# Fitting a minibinder to a TerB family protein

The starting design is a 73-residue minibinder that lays two helices against its target, a TerB family tellurite resistance protein from Bacteroidota. Every structure here is generated by a model, and every effect on binding is predicted from those structures, not measured.

Target: MMWDILTQDEKNKVLLKLLVHISKADLILKEGELAYLLHICRNLGLDPELIRTYMLQKDENIHEILPQTEQDRMNILFHLLFTMKSDHEIHPYEENLIFSLSFKLGFSEEITRNFIQLMKEHTSDGMPLNGMLEIVRKHNN

Starting binder: MIKLDWDNYDENWDMLEGYKGEFEEVKEEVKELIEENKGNERLVSMLKGFLQFIKEQEEEVEDLEEELEEARQ

Structure prediction before any mutation:
């Protein structure tokens, strides 16, 4: 998939589709996961009916949805992190989905945990861009 | 996602200006790190992904500024 040529709206839909795909793989629709997906739809300006649409679509291999380059995979991870940061507290359901997607993107548990912890500790309205850069700079993989 | 607060119209301009300053500062730092680390292919790829994300957020700010200006009439 050619992530870098997508519009922002198209990227938002891909992100939601990835999150729904991961939620489907559990074969259990948990109330917390649905509430998080609805929250994501609101934050991204997406129609919540898309959750149902993506849940009903044929099962695709997630690797067919993911971009191939490390650059694009890193870009998706930042979109995910900022989507979860665009609101208040990070819930355990969000953490589980973030770990699952981050792992499929090819990132280690350590770097992912550092990003999640950074987002939890960041209390200002801005983006913790300097902290994120330091995490990337210090972790070789 | 950067979001406008329509209940506080004028404050959005200060918020967006703050983002633009932060993006410029961090973007320059990332470019320097890419140049300094050319031999580390994976790190450079990750830094380029971060740089691309920052540039996309700059574009989003420009779009939001247009939206604010249109609402001002």
């Amino acid at each position: 998939m050619m992530w870098d040529i997508l519009t922002q709206d198209e990227k938002n839909k891909v992100l939601l589709k990835l999150l729904v795909h991961i939620s489907k793989a559990d074969l259990i629709l948990k109330e917390g996961e649905l509430a998080y997906l609805l929250h994501i739809c609101r934050n991204l300006g997406l129609d919540p009916e898309l959750i149902r649409t993506y849940m009903l679509q044929k099962d695709e291999n997630i690797h067919e949805i993911l971009p191939q380059t490390e650059q694009d995979r890193m870009n998706i991870l930042f979109h995910l992190l900022f989507t979860m940061k665009s609101d208040h507290e990070i819930h355990p359901y969000e953490e589980n989905l973030i770990f699952s997607l981050s792992f499929k993107l090819g990132f280690s548990e350590e770097i992912t945990r550092n990003f999640i912890q950074l987002m939890k500790e960041h209390t200002s309205d801005g983006m913790p861009l300097n902290g994120m850069l330091e995490i990337v700079r210090k972790h070789n993989n | 996602m950067i979001k406008l607060d329509w209940d506080n119209y004028d404050e959005n301009w200060d918020m967006l200006e703050g983002y633009k300053g932060e993006f410029e500062e961090v973007k320059e730092e990332v470019k320097e790190l890419i140049e300094e680390n050319k031999g580390n292919e994976r790190l450079v790829s990750m830094l380029k992904g971060f740089l691309q994300f920052i540039k996309e957020q700059e574009e989003e700010v420009e779009d939001l500024e247009e939206e604010l200006e249109e609402a001002r009439q």

The binder's first helix lies along target Met127, Leu129 and Leu133. Its second sets Met46, Phe50 and Phe53 against a largely hydrophobic surface that includes target Met74, Phe78, Phe82 and Val136. On either side, binder Arg42 and Glu56 form salt bridges with target Glu70 and Lys11, respectively.

Each step makes replacements in the parent, meaning the best design so far, and is compared with it. Replaced residues always belong to the binder.

## Step 1: Ser45 to Ala, Glu56 to Asp

Q: Say whether Ser45 to Ala with Glu56 to Asp raises predicted binding.

A: It does, and this variant becomes the parent. Both positions are on the second helix. Ala45 rests on target Glu70 as serine does. The shorter Asp56 keeps the salt bridge to target Lys11 and hydrogen bonds to Asn75 and Asn75's helical neighbour His79, and now also packs against that histidine. A snugger fit may help, but the replacements' effects cannot be separated.

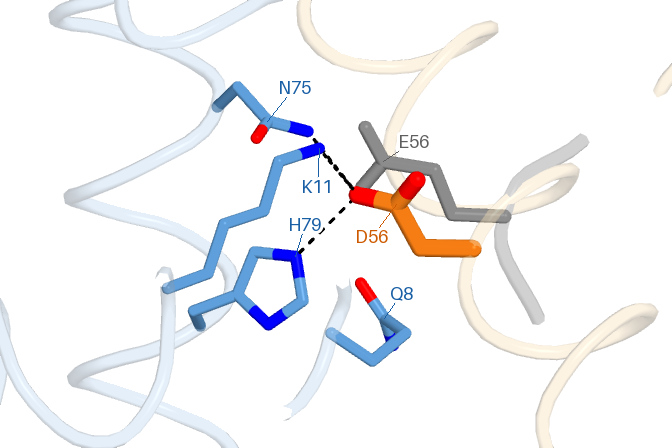
Glu56 to Asp near target Lys11, Asn75 and His79, with the old side chain gray, the new one orange and target residues blue. Throughout, dashed lines are the polar contacts of just the one model drawn; the text goes by what most predictions agree on, which may be fewer bonds.

## Step 2: Glu22 to Trp, Leu47 to Trp

Q: Would the variant with Trp22 and Trp47 outcompete the parent for the target?

A: No, it is predicted to lose badly. Trp22 extends its contact from target Leu129 to Met127, and Trp47 from Val136 to Leu133 and Arg137. However, binder Val30 and Leu33 lose target Leu133, so the big rings may be displacing existing packing.

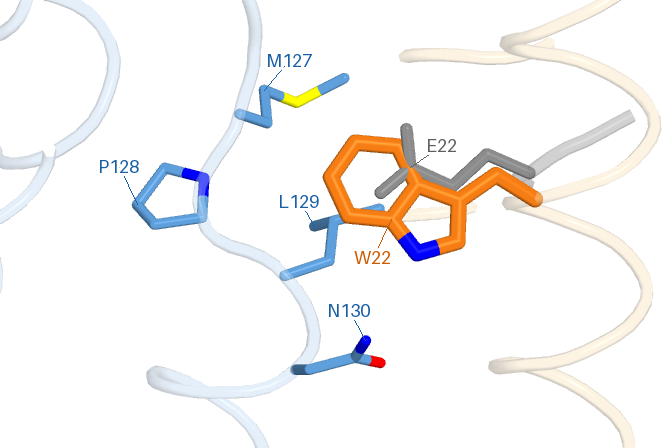
Glu22 to Trp beside target Met127 and Leu129.

## Step 3: Phe50 to Trp, Phe53 to Tyr

Q: Does Phe50 to Trp with Phe53 to Tyr weaken or strengthen predicted binding?

A: It weakens it greatly. In the middle of the interface, Trp50 adds target Phe82 to its contacts, while Tyr53 loses target Met127. This hydrophobic surface may have little room for a larger ring or a polar hydroxyl.

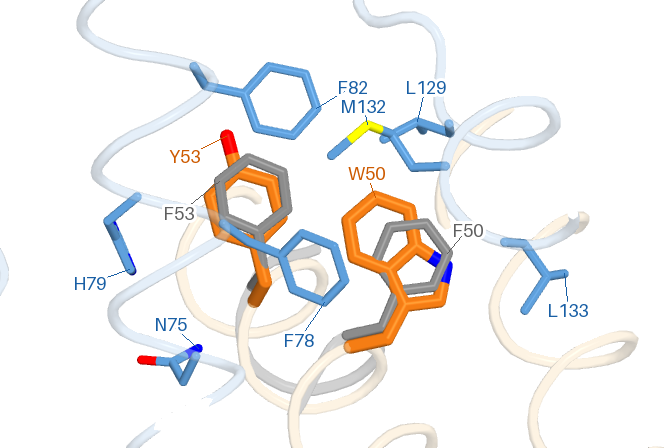
Phe50 to Trp and Phe53 to Tyr among target Phe78, His79, Phe82 and Met132.

## Step 4: Asn40 to Tyr, Phe53 to Ser

Q: Is complex formation favoured or disfavoured by Asn40 to Tyr with Phe53 to Ser?

A: Strongly disfavoured in the prediction, which finds no reliable placement for the binder. In the parent, the loop residue Asn40 only grazes target Asn140, whereas Phe53 covers target Phe78, His79, Phe82 and Met127. Losing that ring is the likelier cause.

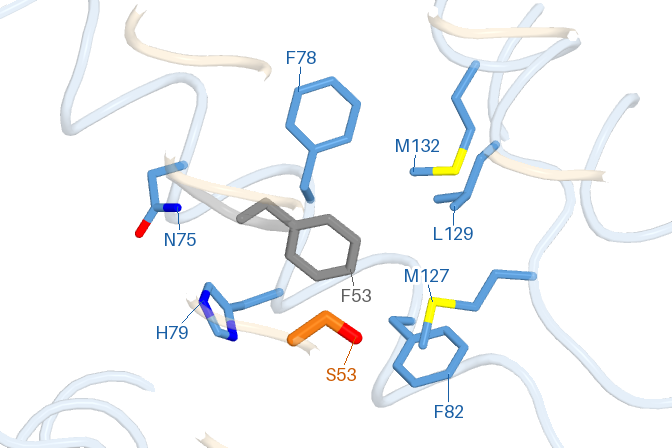
Phe53 to Ser, overlaid on the parent's pose, near target Phe78, His79 and Phe82.

## Step 5: Asp56 to Glu, Gln57 to Met

Q: Say whether Asp56 to Glu with Gln57 to Met raises predicted binding.

A: It doesn't; predicted binding is about flat, so the parent stays. Glu56 keeps the polar bonds but gives up packing on target His79. Met57 holds target Met127 and adds Phe82. A gain and a loss may be cancelling.

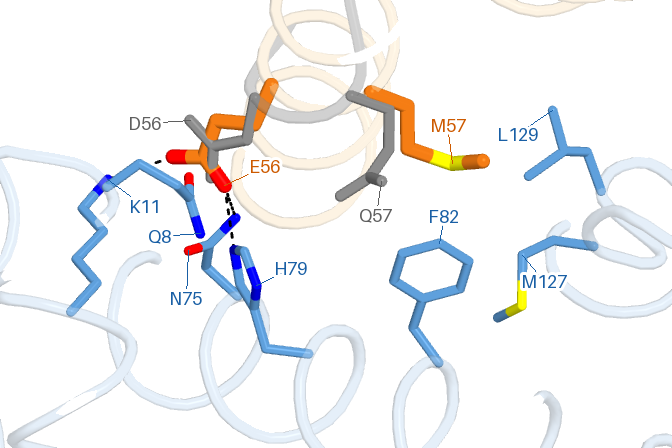
Asp56 to Glu and Gln57 to Met near target Lys11, His79, Phe82 and Met127.

## Step 6: Arg42 to Phe, Leu47 to Tyr

Q: Would the variant with Phe42 and Tyr47 outcompete the parent?

A: No, it is expected to lose. The uncharged Phe42 cannot keep arginine's salt bridge and hardly reaches target Glu70. Tyr47 spreads onto target Leu133 and Arg137, as tryptophan does in step 2. Either the lost charge or the added bulk could be responsible.

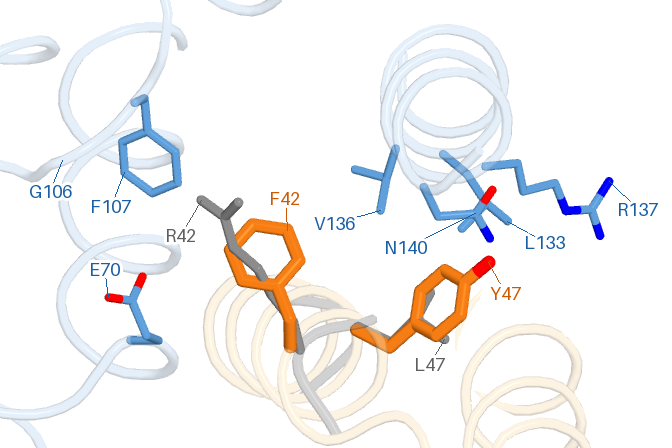
Arg42 to Phe and Leu47 to Tyr near target Glu70, Leu133, Val136 and Arg137.

## Step 7: Val26 to Met, Ala45 to Ser

Q: Does Val26 to Met with Ala45 to Ser weaken or strengthen predicted binding?

A: Neither; it's about steady, and neither replacement is kept. On the first helix, Met26 reaches beyond target Leu129 to Asn130 and Leu133, while Ser45 loosens the contact with target Glu70. The longer reach brings no evident net benefit.

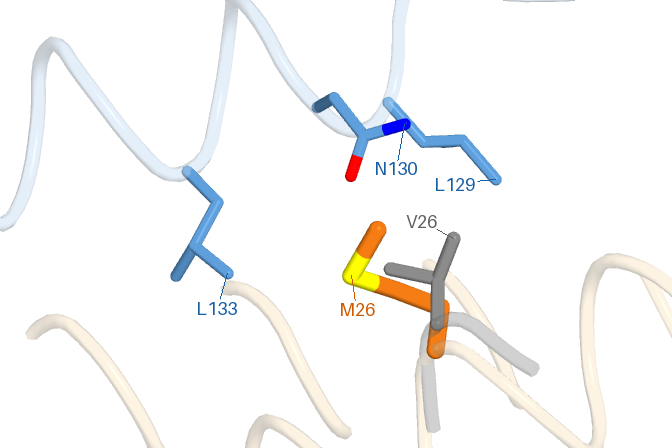
Val26 to Met beside target Leu129, Asn130 and Leu133.

## Step 8: Asn40 to Gly, Glu59 to Gly

Q: Is complex formation favoured or disfavoured by Asn40 to Gly with Glu59 to Gly?

A: Neither; it is predicted to be essentially unaffected, and the parent stands. Gly40 gives up only a faint touch on target Asn140, and position 59 has no lasting target contact either way. Neither side chain seems to contribute much.

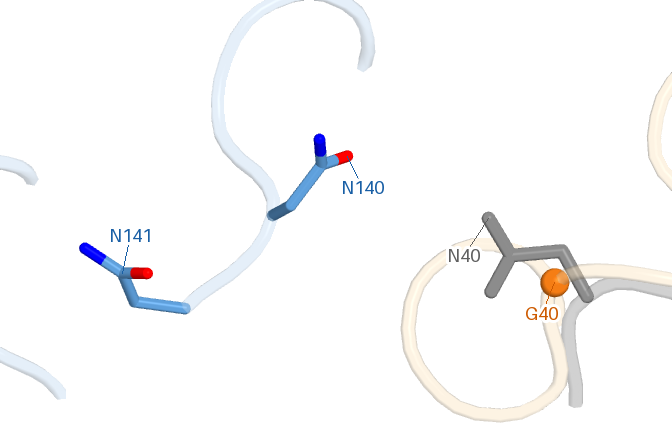
Asn40 to Gly near target Asn140 and Asn141.

## Step 9: Arg42 to Tyr, Asp56 to Asn

Q: Say whether Arg42 to Tyr with Asp56 to Asn raises predicted binding.

A: It doesn't; it lowers it. The salt bridges to target Glu70 and Lys11 both disappear. Tyr42 gains a hydrogen bond to target Asn141, and Asn56 still bonds to target Asn75 and His79, but neutral partners apparently cannot stand in for the charges.

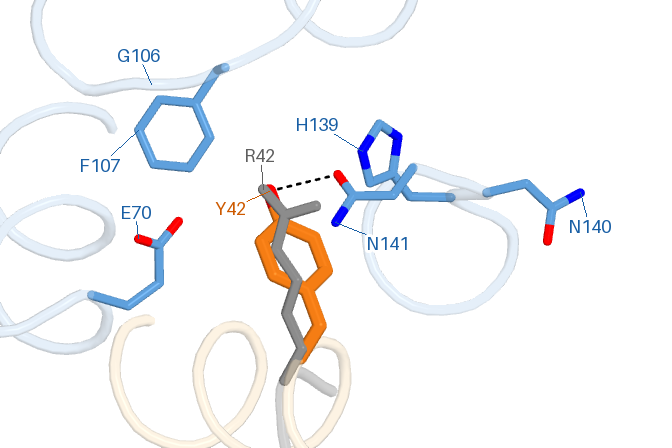
Arg42 to Tyr near target Glu70, His139 and Asn141.

## Step 10: Ile2 to Leu, Leu47 to Arg

Q: Would the variant with Leu2 and Arg47 outcompete the parent?

A: Plausibly not; they are predicted to be evenly matched, so the parent remains. In the N-terminal loop, Leu2 keeps target Met127 but loses Phe82. Arg47 only brushes target Val136, which leucine packs against. A new salt bridge from binder Glu29 to target Arg137 may compensate.

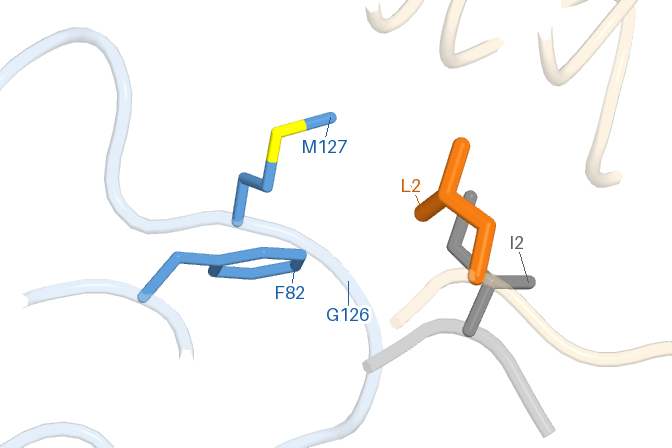
Ile2 to Leu near target Phe82 and Met127.

## Step 11: Lys48 to Tyr, Asp56 to Glu

Q: Does Lys48 to Tyr with Asp56 to Glu weaken or strengthen predicted binding?

A: It weakens it. Tyr48 lies against target Gln71 just as lysine does, while Glu56 again loses the packing on target His79. This fits a preference for aspartate, although tyrosine may have a cost the contacts do not show.

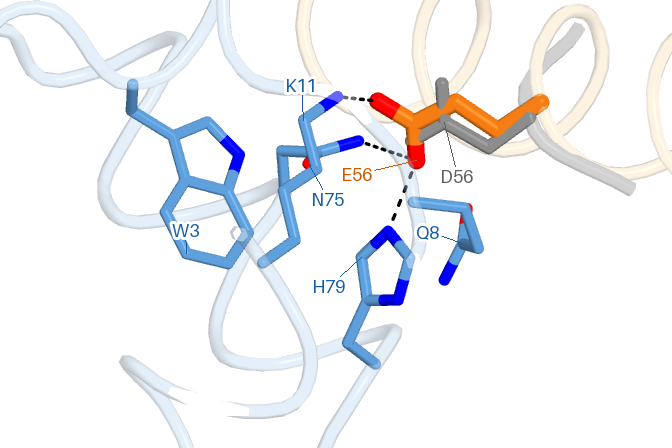
Asp56 to Glu near target Lys11, Asn75 and His79.

## Step 12: Gly49 to Gln, Gln52 to Thr

Q: Is complex formation favoured or disfavoured by Gly49 to Gln with Gln52 to Thr?

A: Heavily disfavoured, by prediction. Gly49 sits close enough for its backbone to hydrogen-bond to target Asn75. Glutamine inserts a long side chain against target Gln71 and Met74, while Thr52 nearly loses Asn75. Binder Asp56 also loses its bond to that asparagine, suggesting that the helices are wedged apart.

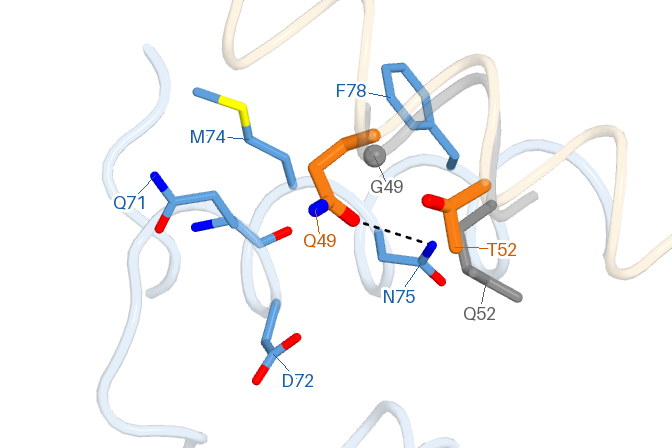
Gly49 to Gln and Gln52 to Thr near target Gln71, Met74 and Asn75.

## Step 13: Leu33 to Thr, Gly49 to Ser

Q: Say whether Leu33 to Thr with Gly49 to Ser raises predicted binding.

A: It doesn't; predicted binding falls. Thr33 keeps target Arg137 but loses Leu133. Ser49 adds hydrogen bonds to the target backbone at Gln71 and Asn75, yet binder Lys48, Gln52 and Asp56 all shed contacts. Burying a hydroxyl here may cost more than its bonds repay.

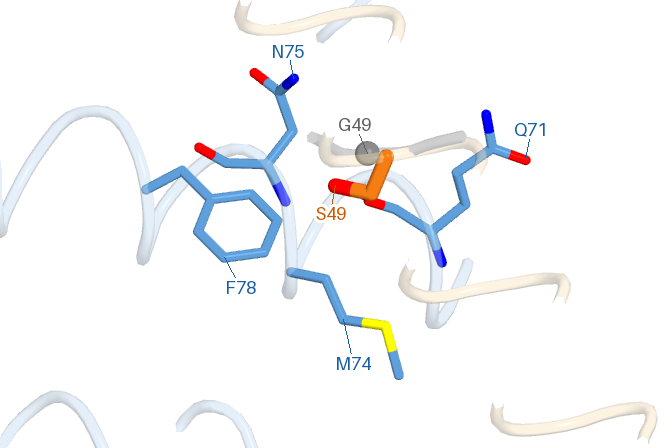
Gly49 to Ser near target Gln71, Met74, Asn75 and Phe78.

## Step 14: Phe50 to Leu, Gln57 to Met

Q: Would the variant with Leu50 and Met57 outcompete the parent?

A: Yes, it is predicted to, and it becomes the parent. Leu50 keeps target Phe78 and Leu133 but releases Leu129 and Met132. Binder Phe53 takes up both, and binder Ile54 also reaches Leu129. Met57 again adds target Phe82. The smaller leucine may let its neighbours settle in, though methionine could share the credit.

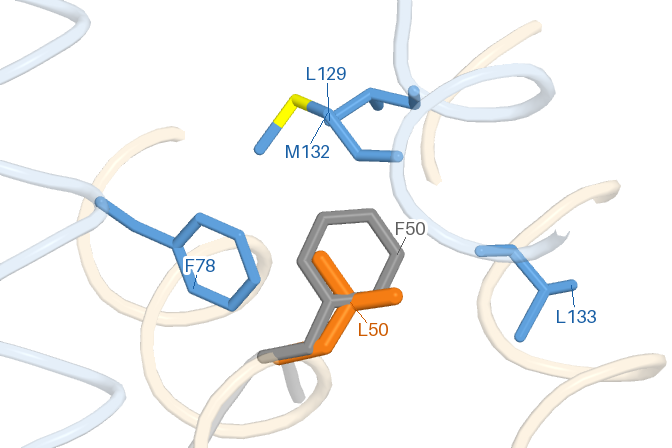
Phe50 to Leu among target Phe78, Leu129, Met132 and Leu133.

## Step 15: Leu33 to Ala, Gly49 to Ala

Q: Does Leu33 to Ala with Gly49 to Ala weaken or strengthen predicted binding?

A: Neither; it holds about level, and the parent is unchanged. Ala49 keeps the backbone hydrogen bond and adds packing on target Gln71, Met74, Asn75 and Phe78. Ala33 is almost out of reach of target Leu133 and Arg137, which may offset any gain.

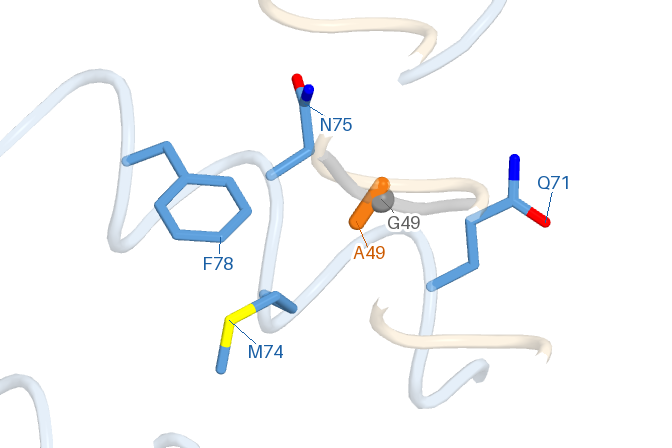
Gly49 to Ala beside target Gln71, Met74, Asn75 and Phe78.

## Step 16: Gly49 to Ala, Asp63 to Ser

Q: Is complex formation favoured or disfavoured by Gly49 to Ala with Asp63 to Ser?

A: Neither; the prediction hardly moves, so the pair is dropped. Position 63 stays off the interface. Ala49 packs as before, but binder Gln52 and Asp56 lose contacts with target Asn75. Even with Leu33 intact, the methyl group looks like an even trade.

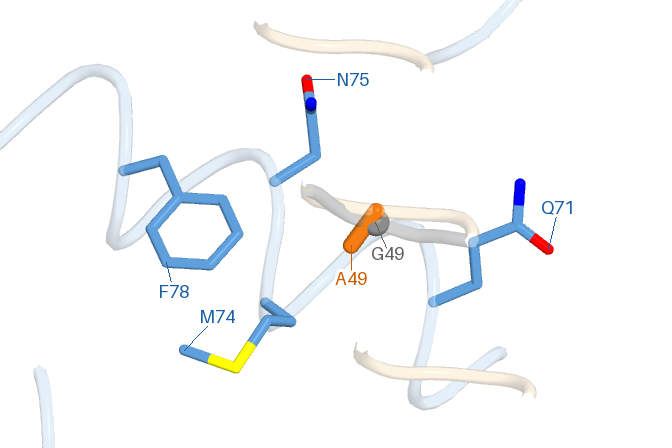
Gly49 to Ala with target Gln71, Met74, Asn75 and Phe78.

## Step 17: Leu43 to Ile, Asp56 to Pro

Q: Say whether Leu43 to Ile with Asp56 to Pro raises predicted binding.

A: It doesn't; it lowers it sharply. Ile43 preserves the packing on target Val136 and Asn140. Pro56 forfeits the salt bridge to target Lys11 and the hydrogen bonds to Asn75 and His79. Proline also disrupts helices, making it the probable cause.

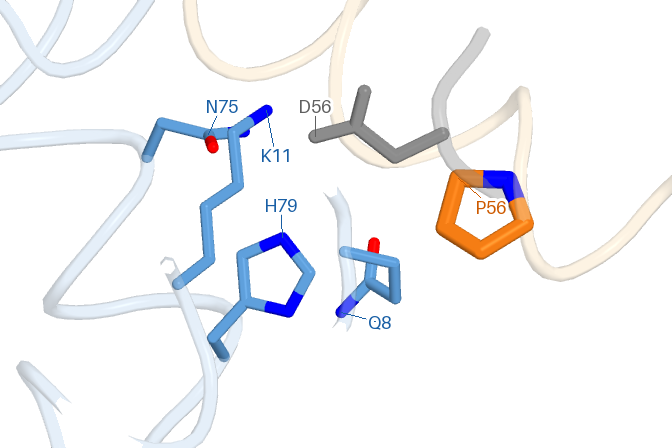
Asp56 to Pro near target Lys11, Asn75 and His79.

## Step 18: Glu22 to Asn, Gly49 to Ala

Q: Would the variant with Asn22 and Ala49 outcompete the parent?

A: Yes, the prediction puts it ahead, and it becomes the parent. Asn22 touches target Leu129 as glutamate does, without the charge, and Ala49 makes its familiar contacts. Binder Ile2, Lys3 and Met15 gain packing on target Phe82, Asn43 and Asp125, respectively. Since Ala49 brings no net gain in steps 15 and 16, Asn22 or the combination may matter, but the contacts leave this open.

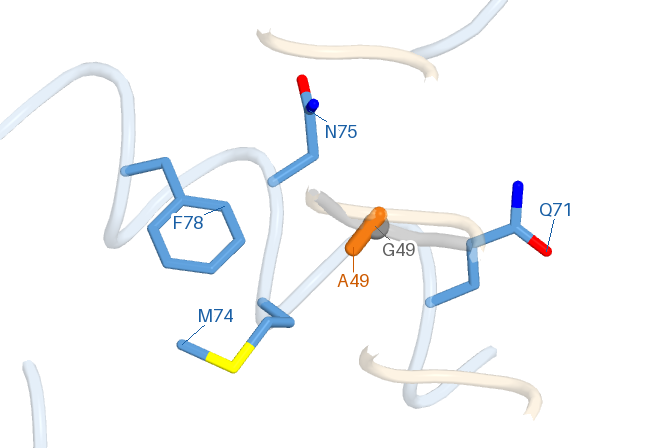
Gly49 to Ala near target Gln71, Met74, Asn75 and Phe78.

## Step 19: Ile2 to Val, Glu60 to Pro

Q: Does Ile2 to Val with Glu60 to Pro weaken or strengthen predicted binding?

A: It weakens it greatly. The shorter Val2 scarcely reaches target Phe82, Pro60 loses glutamate's light touch on it, and binder Tyr19 leaves it too. Proline may distort the second helix, compounding the lost packing.

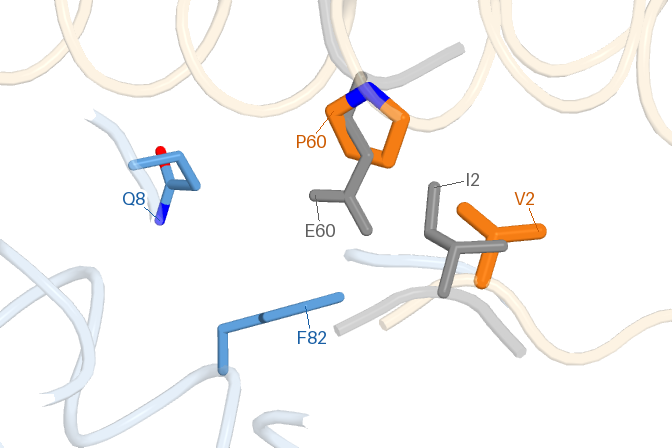
Ile2 to Val and Glu60 to Pro near target Gln8 and Phe82.

## The resulting design

The best design comes from step 18 and carries Glu22 to Asn, Ser45 to Ala, Gly49 to Ala, Phe50 to Leu, Glu56 to Asp and Gln57 to Met. It is predicted to bind far better than the starting design, with a confidently modelled interface.

Final binder: MIKLDWDNYDENWDMLEGYKGNFEEVKEEVKELIEENKGNERLVAMLKALLQFIKDMEEEVEDLEEELEEARQ

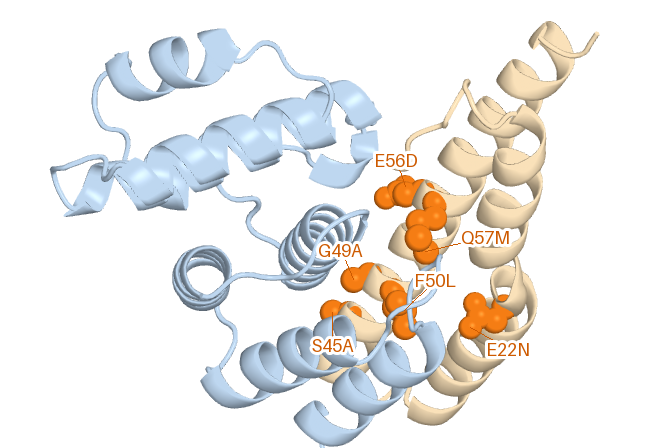
The whole final complex, with the target pale blue, the binder pale orange and side chains that differ from the start as orange spheres.

## What this target wants

The predictions favour a closely fitted hydrophobic centre. Binder Phe53 covers target Phe78, His79 and Phe82, supported by the moderately sized Met46, Leu50 and Met57. Position 49, close against target Asn75, suits glycine or alanine. On the first helix, Val26, Val30 and Leu33 supply aliphatic packing along target Leu129 and Leu133.

At the edges, the predictions favour complementary charges: binder Arg42 facing target Glu70, and an acid at position 56, probably best as aspartate, facing target Lys11 and His79.

Because replacements come in pairs, the warnings are inferences. The predictions argue against aromatic rings at binder position 47, tryptophan at 50, polar side chains at 49 or 53, neutralising the salt bridges, and proline in the second helix. Extra contacts from one side chain are no guarantee of better predicted binding, especially when its neighbours lose theirs.